# A nanobody at the methionine patch of HPr

The target is HPr, a small bacterial phosphocarrier protein, and the binder is a nanobody of 116 residues. Positions count from 1 along these sequences, not by Kabat or IMGT.

Target sequence: MIETKIKIINKLGLHARASAKFVSTTSRFQSHIEVIKDSQTVNGKSIMGVMMLAANKGCELTLRIEGPDEVEMEKAVVDLINNCFGEPE

Starting nanobody: QLQLVESGGGLVQAGGSLRLSCTASGSFGLIGWFRQGPGKEREFVAYIKRKSGPPYYADSVKGRFTISRDNAKNTLYLQMNSLKSEDTAVYYCAADSDSEGEIDVWGKGTRVTVSS

Backbone model:
């Protein structure tokens, strides 16, 4: 199991398009992922769950990843977030 | 399989009220309301956990909308007060499913139009 903290850095945060890219990324892996903001925990493969976090720029998330490809999943998700979900800002 | 059916949408004047219902035909963990206005992305409105816990609201509706549930009827409600033209949208009920292969389940939506 991997537990990692990461900050949202894109202008719009986890709005619908970013949430869709997040879930399309996590869904490529066999591992389970939970996304934690404050005291709220959601399934990181659920677009409605990820959107319900309402995570804005500057929010810190905790990623809890467990499974056979957890290292690869964590790298892909971290890279996506740090690349602003592919958004220019 | 989980199915969600929304109802209660309609035309209402600004400042008015409307109550949406969502009836679920199965098990779920989280359930909530989303909406998509003309030319906008779908956005979160409110959610509540199936068993217990406080409701959660988007900042844009906090204080005006109230989410509640009737577990005996497996029904979720959204009471919308002090409606504004920017609340005009198709409102969707959505839940995470317990069933394998159905992570997200969405209703067909119910249209709410707020006129001035």
């Amino acid at each position: 199991m991997i537990e990692t903290k990461i900050k949202i850095i894109n202008k719009l945060g986890l709005h619908a398009r970013a949430s869709a890219k997040f879930v399309s990324t996590t869904s490529r892996f066999q591992s389970h992922i939970e996304v934690i903001k404050d005291s709220q925990t959601v399934n990181g493969k659920s677009i409605m769950g990820v959107m319900m976090l309402a995570a804005n720029k500057g929010c810190e998330l905790t990623l809890r990843i467990e499974g056979p490809d957890e290292v690869e999943m964590e790298k892909a998700v971290v890279d996506l977030i740090n690349n602003c979900f592919g958004e220019p800002e | 399989q989980l199915q969600l059916v929304e109802s209660g949408g309609g035309l209402v004047q600004a400042g008015g009220s409307l109550r949406l219902s969502c009836t679920a035909s199965g098990s779920f963990g989280l359930i909530g309301w989303f909406r998509q206005g003309p030319g906008k992305e779908r956005e979160f409105v409110a959610y509540i956990k199936r068993k217990s816990g406080p409701p959660y609201y988007a900042d844009s509706v906090k204080g005006r909308f109230t989410i509640s549930r009737d577990n005996a009827k497996n029904t979720l409600y959204l009471q919308m007060n002090s409606l504004k033209s920017e609340d005009t949208a198709v409102y969707y009920c959505a839940a995470d499913s317990d069933s394998e292969g159905e992570i997200d389940v969405w209703g067909k939506g119910t249209r709410v139009t707020v006129s001035s």

The starting design lays the side of its framework against three HPr methionines, Met48, Met51 and Met52. The nanobody's Phe34 touches all three. Its Ala94, Asp96 and Trp106 gather around target Met48, while its Phe44 and Tyr47 rest on target Met52.

Polar contacts ring this hydrophobic center. On one side, nanobody Tyr47 hydrogen-bonds to target Gln40. Nanobody Glu41 bonds to target His15 and to the backbone of target Ala16 and Arg17. From CDR3, the nanobody's third variable loop, Asp104 bonds to target Ser46 and the backbone of target Ile47.

All structures here are predictions, and designs are ranked by a computational score, not by experiment. Each trial edits the best nanobody so far and is compared with it. Below, residues belong to the nanobody unless assigned to HPr or the target. Close-ups show old side chains in gray, new ones in orange and target residues in blue.

## 1. G32I, Y47L and Y56N

Gly32 only grazed target Met52, whereas the two tyrosines were more closely engaged. Tyr47 lay on that methionine and bonded to target Gln40, against which Tyr56 also packed. With all three replaced, no confident pose was predicted, so new contacts cannot be assigned. The variant ranked far worse. Losing two aromatic rings and a hydrogen bond is a plausible cause, although isoleucine might also crowd a site that held only glycine.

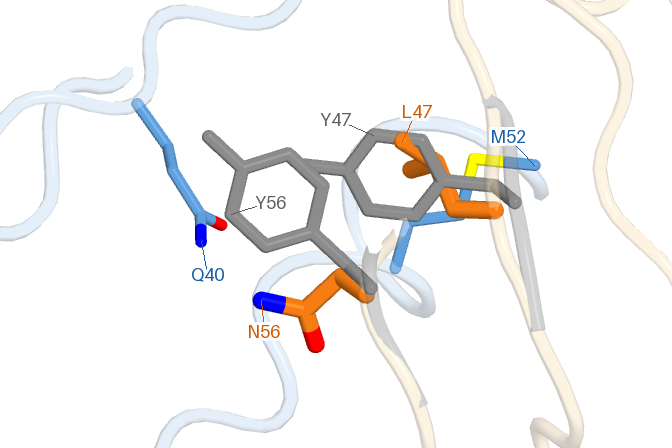
Y56N and Y47L with target Gln40 and Met52, the variant laid onto the earlier pose. Here and below, any dashes link polar atoms that lie close in one sampled model; the text goes by what most predictions agree on, which may be fewer bonds.

## 2. L30I, Y47R, A95P and D104P

Leu30 and Ala95 barely reached HPr, but Tyr47 bonded to target Gln40, and Asp104 to target Ser46 and the Ile47 backbone. The edited nanobody could not be placed with confidence, and it ranked worse. Proline cannot reproduce a carboxylate's hydrogen bonds, and two prolines could distort the base of CDR3. Arginine would also bring charge toward the methionines. Any of these may have contributed.

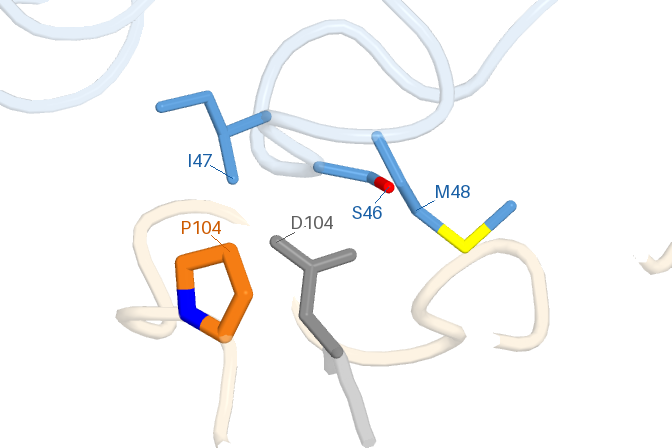
D104P overlaid on the earlier pose, beside target Ser46, Ile47 and Met48.

## 3. Y47I

This single edit removes both the ring that rested on target Met52 and the hydroxyl that could reach target Gln40. No reliable pose emerged with isoleucine, and the design ranked far worse. Hydrophobicity alone therefore seems insufficient here. Isoleucine is short and branched near the backbone, with neither tyrosine's flat face nor its polar tip.

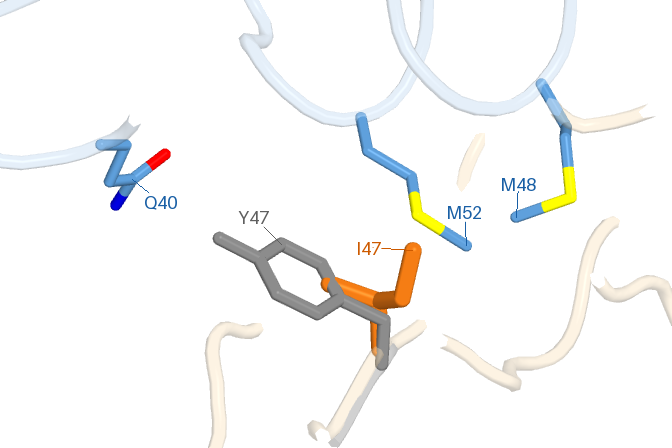
Y47I superimposed on the earlier pose, with target Gln40, Met48 and Met52.

## 4. L30R, D96N, G101E and I103K

Leu30 had brushed target Val42 and Met48, Asp96 packed on that methionine, and Ile103 leaned on target Lys45 and Ser46. Gly101 had no steady partner.

In the variant, Arg30 hydrogen-bonds to the backbone of target Thr41 and lies against target Met52. Asn96 stays on target Met48, whose backbone now takes a hydrogen bond with Asp104. Neither Glu101 nor Lys103 makes a lasting contact. The design ranked better and became the new best.

Arginine offers a likely explanation, since its hydrocarbon stem can pack on methionine while its tip reaches a backbone carbonyl. With four simultaneous edits, however, the credit cannot be assigned.

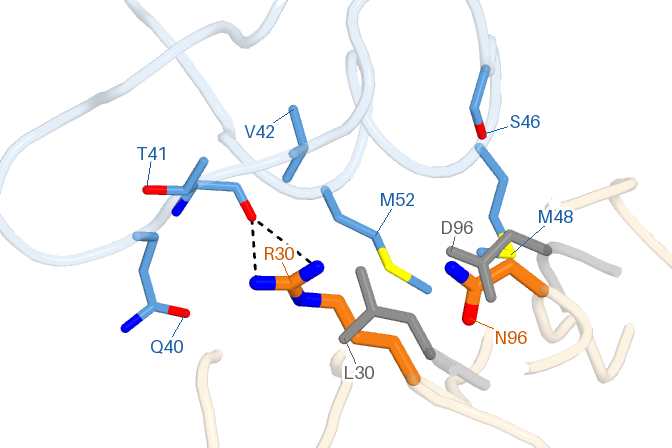
L30R and D96N among target Gln40, Thr41, Val42, Ser46, Met48 and Met52.

## 5. Y47V, K49Y, Y56E and A94W

Tyr47 and Tyr56 both met target Gln40, Ala94 sat against target Met48, and Lys49 had no consistent contact. Their replacements gave no confident pose and ranked far worse. Valine probably shares the shortcomings of isoleucine at position 47. In addition, tryptophan at 94 must fit a double ring where a methyl group already reached the target.

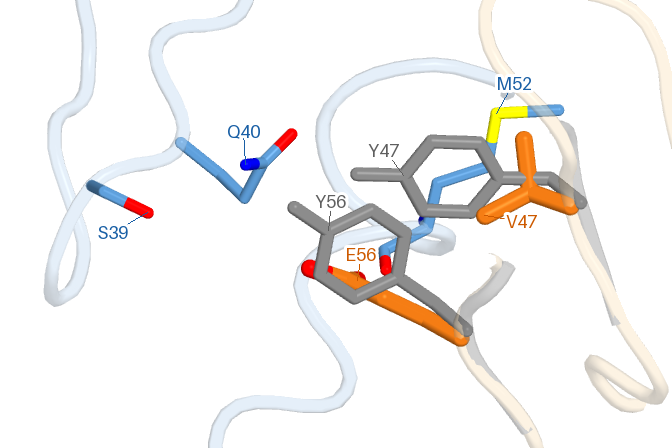
Y56E and Y47V laid onto the earlier pose, near target Ser39, Gln40 and Met52.

## 6. Y47P, A94Y, A95E and D104Y

Ala94 and Asp104 packed on target Met48, which Ala95 grazed, while Tyr47 and Asp104 supplied hydrogen bonds at the rim. The prediction could not settle on a complex for this variant, which ranked far worse. Several causes are plausible: proline may disturb a framework strand, tyrosine may overfill position 94, and the carboxylate facing target Ser46 is gone.

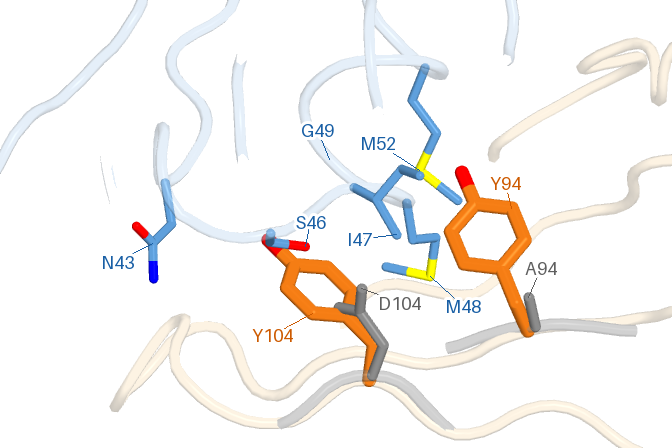
D104Y and A94Y overlaid on the earlier pose, with target Ser46, Ile47, Met48, Gly49, Met52 and Asn43.

## 7. K51S, S99Y and E100D

Lys51, Ser99 and Glu100 are loop residues that had no steady contact with HPr. Their replacements had none either, although nearby Glu102 came to pack on target Lys45. The design ranked about the same, and the running best was kept. These side chains probably face solvent, where changes of size or charge are easily accommodated.

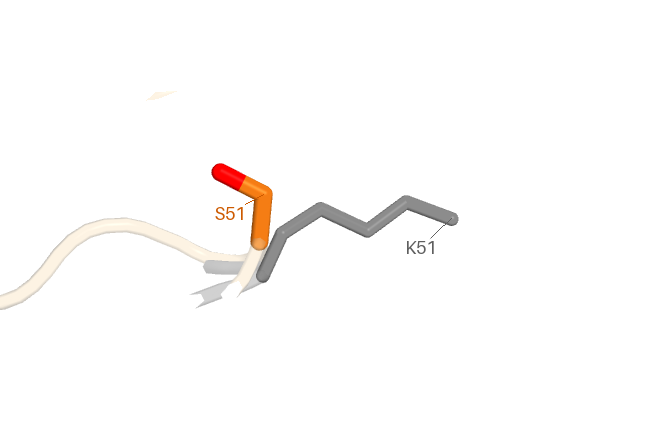
K51S, with no target residue close enough to be drawn.

## 8. N96L

Asn96, near the start of CDR3, packed against target Met48. Leucine keeps that contact, while Asp104 loses its hydrogen bond to the backbone of target Ile47. The design nevertheless ranked better and took the lead. Because the edit stands alone, the improvement belongs to leucine. A nonpolar side chain probably suits the methionine better than an amide, which must give up favorable interactions with water when buried.

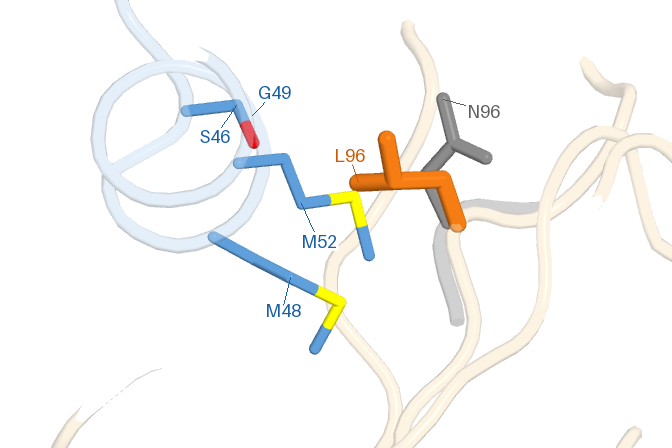
N96L beside target Ser46, Met48, Gly49 and Met52.

## 9. A94T, E101N and E102T

Ala94 pressed on target Met48, whereas both glutamates only skimmed target Asn43, with Glu102 also near target Ser46. The variant had no dependable pose and ranked far worse. Suspicion falls on position 94, where even threonine adds a branch and a hydroxyl to a close hydrophobic contact. An effect of the two loop edits cannot be excluded.

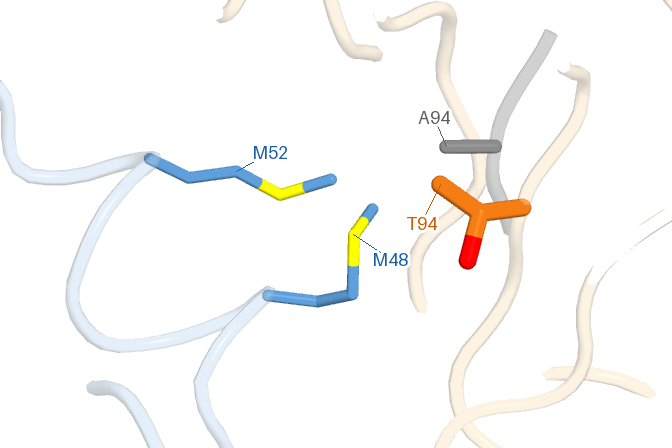
A94T with target Met48 and Met52.

## 10. K49Y, Y56W and L96V

In the running best, neither Lys49 nor Tyr56 held a steady contact, and Leu96 lay on target Met48. After editing, Trp56 packs on target Gln40, Tyr49 grazes it, and Val96 touches both target Met48 and Met52. The design ranked worse. The contacts do not explain this, though valine's shorter shape may fit the patch less well than leucine's.

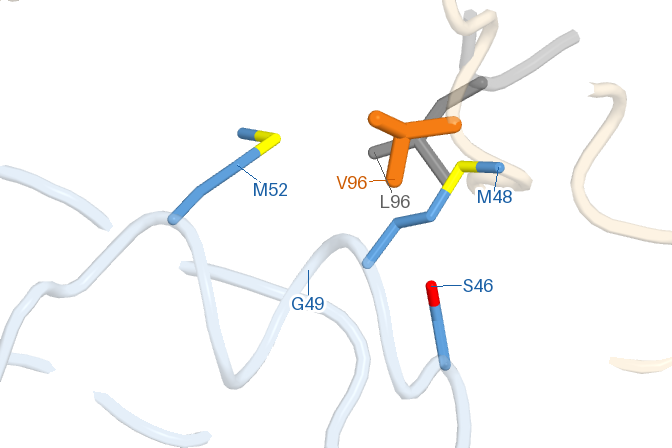
L96V beside target Ser46, Met48, Gly49 and Met52.

## 11. Y56R

Tyr56 sits at the edge of the interface and, at this stage, had no firm partner. Arginine in its place packs against target Gln40. The ranking was about the same, leaving the best unchanged. This position evidently does not require an aromatic ring, and a contact so near solvent may be worth little.

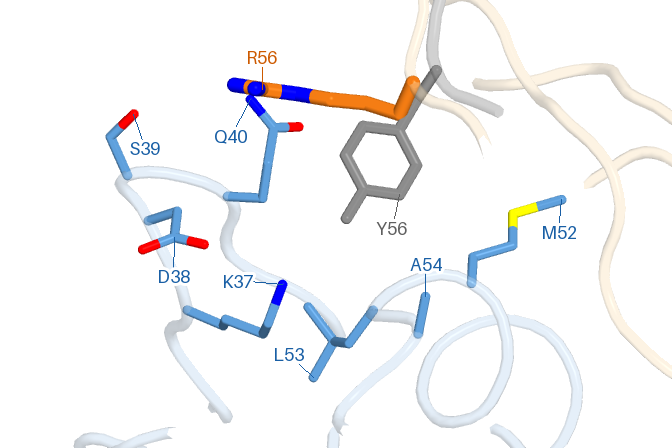
Y56R with target Lys37, Asp38, Ser39, Gln40, Met52, Leu53 and Ala54.

## 12. R30Q, A94V and V105F

Arg30 bonded to the backbone of target Thr41, Ala94 packed on target Met48, and Val105 barely touched that methionine. No confident arrangement was found after the changes, and the design ranked far worse. Glutamine can donate a hydrogen bond but may lack arginine's reach. Valine, like threonine, introduces a branch at 94, where room appears scarce. Neither effect is separable from that of the added phenylalanine.

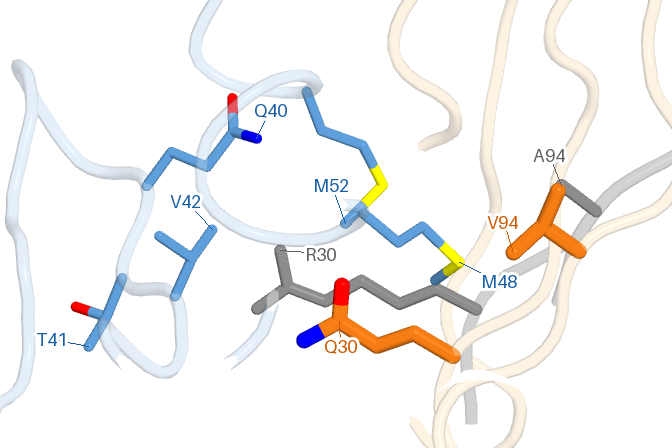
R30Q and A94V with target Gln40, Thr41, Val42, Met48 and Met52.

## 13. R30L

Restoring the original leucine removes the arginine that bonded to the backbone of target Thr41. This variant lacked a confident pose and ranked far worse. The single change shows that the current design depends on position 30, probably because leucine's side chain cannot donate that hydrogen bond. The starting design did adopt a pose with Leu30, so the dependence may reflect the intervening CDR3 edits, including the loss of Ile103's packing.

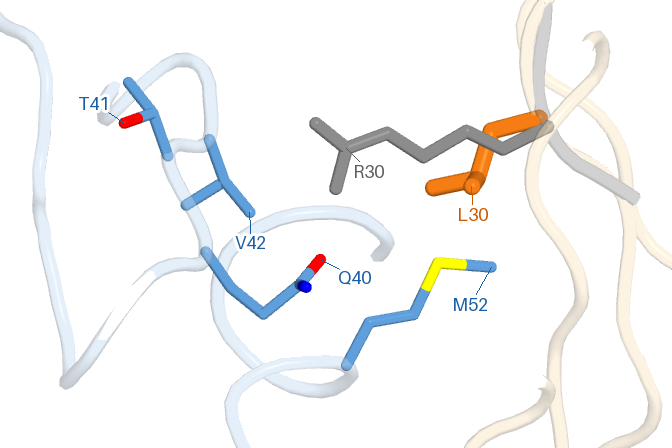
R30L superimposed on the earlier pose, with target Gln40, Thr41, Val42 and Met52.

## 14. R30K, L96N, S99Y and E102S

Beforehand, Arg30 engaged target Thr41, Leu96 covered target Met48, Glu102 brushed target Asn43 and Ser46, and Ser99 had no steady partner.

Lys30 preserves the backbone bond and packs on target Met52. Asn96 remains against target Met48 and bonds to target Ser46. Asp104 also packs on that serine and recovers its bond to the backbone of target Ile47, while Tyr99 and Ser102 make no lasting contact. The design ranked about the same and did not displace the best.

Lysine appears to be a workable substitute for arginine. The added polar contacts or the loop edits may have offset the loss of leucine.

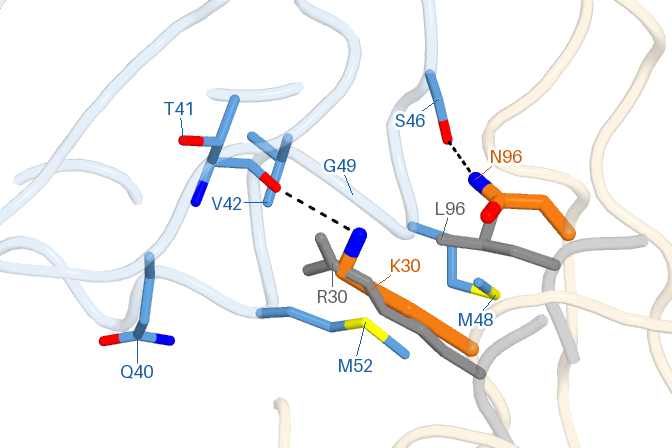
R30K and L96N among target Gln40, Thr41, Val42, Ser46, Met48, Gly49 and Met52.

## 15. A94M

Only Ala94 changes here, exchanging the methyl group that touched target Met48 for a long, flexible side chain. The nanobody could no longer be confidently positioned, and it ranked far worse. Since methionine is also nonpolar, size is the likely difficulty. Alanine seems to leave a hollow for the target's methionine that a larger residue would fill.

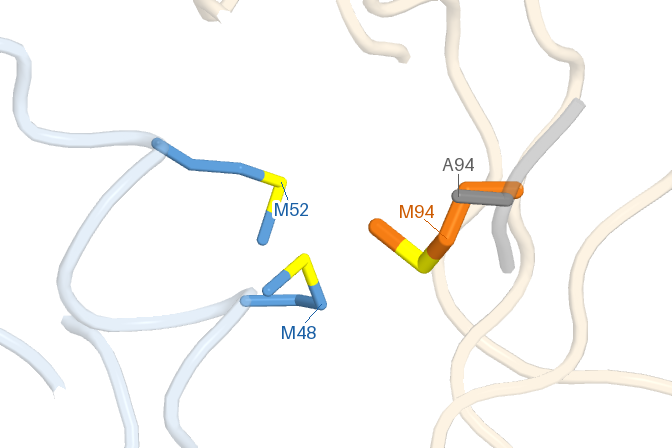
A94M with target Met48 and Met52.

## 16. F28Y, P54S and L96N

Of these three residues, only Leu96 steadily touched HPr, at Met48. Asn96 retains that packing and again bonds to target Ser46. Elsewhere, Glu102 bonds to target Asn43 and Asp104 to the backbone of target Ile47, but Phe44 loses contact with target Ala54. The design ranked worse. The extra hydrogen bonds may not repay the lost nonpolar packing, consistent with trial 8, although the other edits could also have altered loop shape.

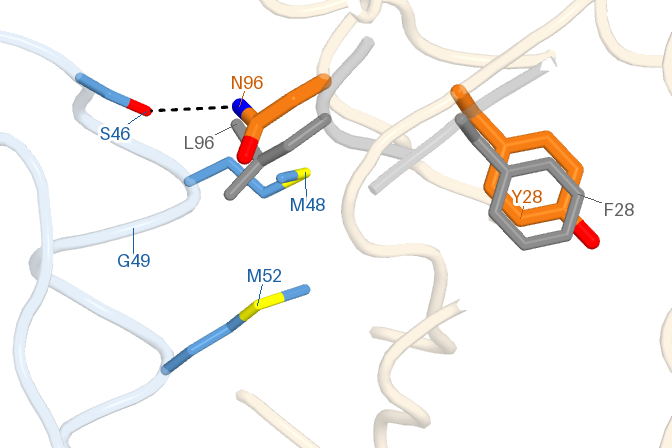
L96N and F28Y, shown with target Ser46, Met48, Gly49 and Met52.

## 17. K51S, S99Y and E102A

Lys51 and Ser99 had no regular partners, and Glu102 lightly touched target Asn43 and Ser46. Ser51 and Tyr99 likewise make no steady contact, while Ala102 just reaches target Asn43. The design ranked better and became the new best. Direct contacts offer no clear reason. K51S and S99Y also appeared in the neutral trial 7, which hints at a role for E102A, but that trial had a different parent and included E100D.

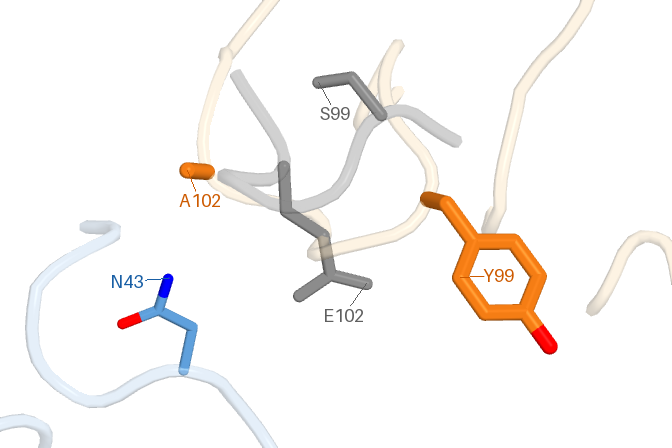
E102A and S99Y with target Asn43.

## The final design and what HPr favors

The design from trial 17 is the overall best. It ranked far better than the start, and its predicted interface is moderately confident.

Final nanobody: QLQLVESGGGLVQAGGSLRLSCTASGSFGRIGWFRQGPGKEREFVAYIKRSSGPPYYADSVKGRFTISRDNAKNTLYLQMNSLKSEDTAVYYCAALSDYEEAKDVWGKGTRVTVSS

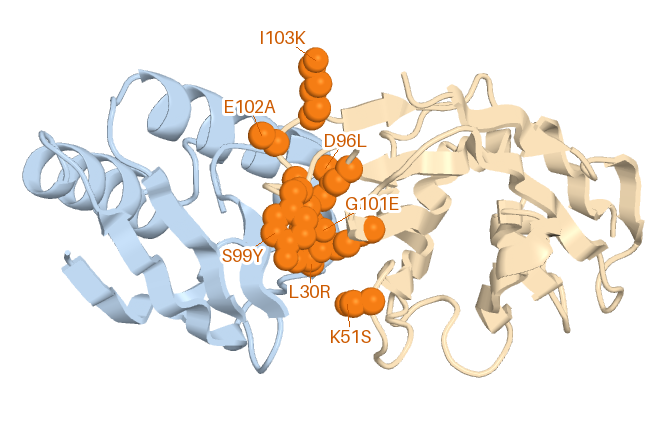
The whole final complex, with HPr in pale blue, the nanobody in pale orange and side chains that differ from the start as orange spheres.

The predictions favor a nonpolar cradle for the target's methionines. Phe34 spans all three, Phe44 covers target Met52 and Ala54, and Ala94, Leu96 and Trp106 surround target Met48. Shape appears to matter as much as hydrophobicity. Leucine outranked asparagine at 96 in a direct comparison, whereas position 94 is best kept small: every variant that enlarged it ranked far worse.

Around this center, the favored side chains combine packing with hydrogen bonding. Position 30 suits a long, positively charged donor, arginine or lysine, that reaches the backbone of target Thr41. Tyr47 links target Met52 and Gln40, and every design without it fell in rank. Asp104 engages target Ser46 and the Met48 backbone, though it was only ever replaced alongside other residues. Glu41, at target His15 through Arg17, and Asp59, bonded to target Asn56, complete the rim. Like Phe34, Phe44 and Trp106, they were never varied, so their importance is inferred from contacts alone.

Positions 51, 56 and 99 appear to allow more freedom. The changes to avoid are added bulk at 94, loss of tyrosine at 47 and a return to leucine at 30. Extra contacts did not reliably raise the ranking, and the predictions favor preserving the close fit around the methionines over collecting more bonds at the edge.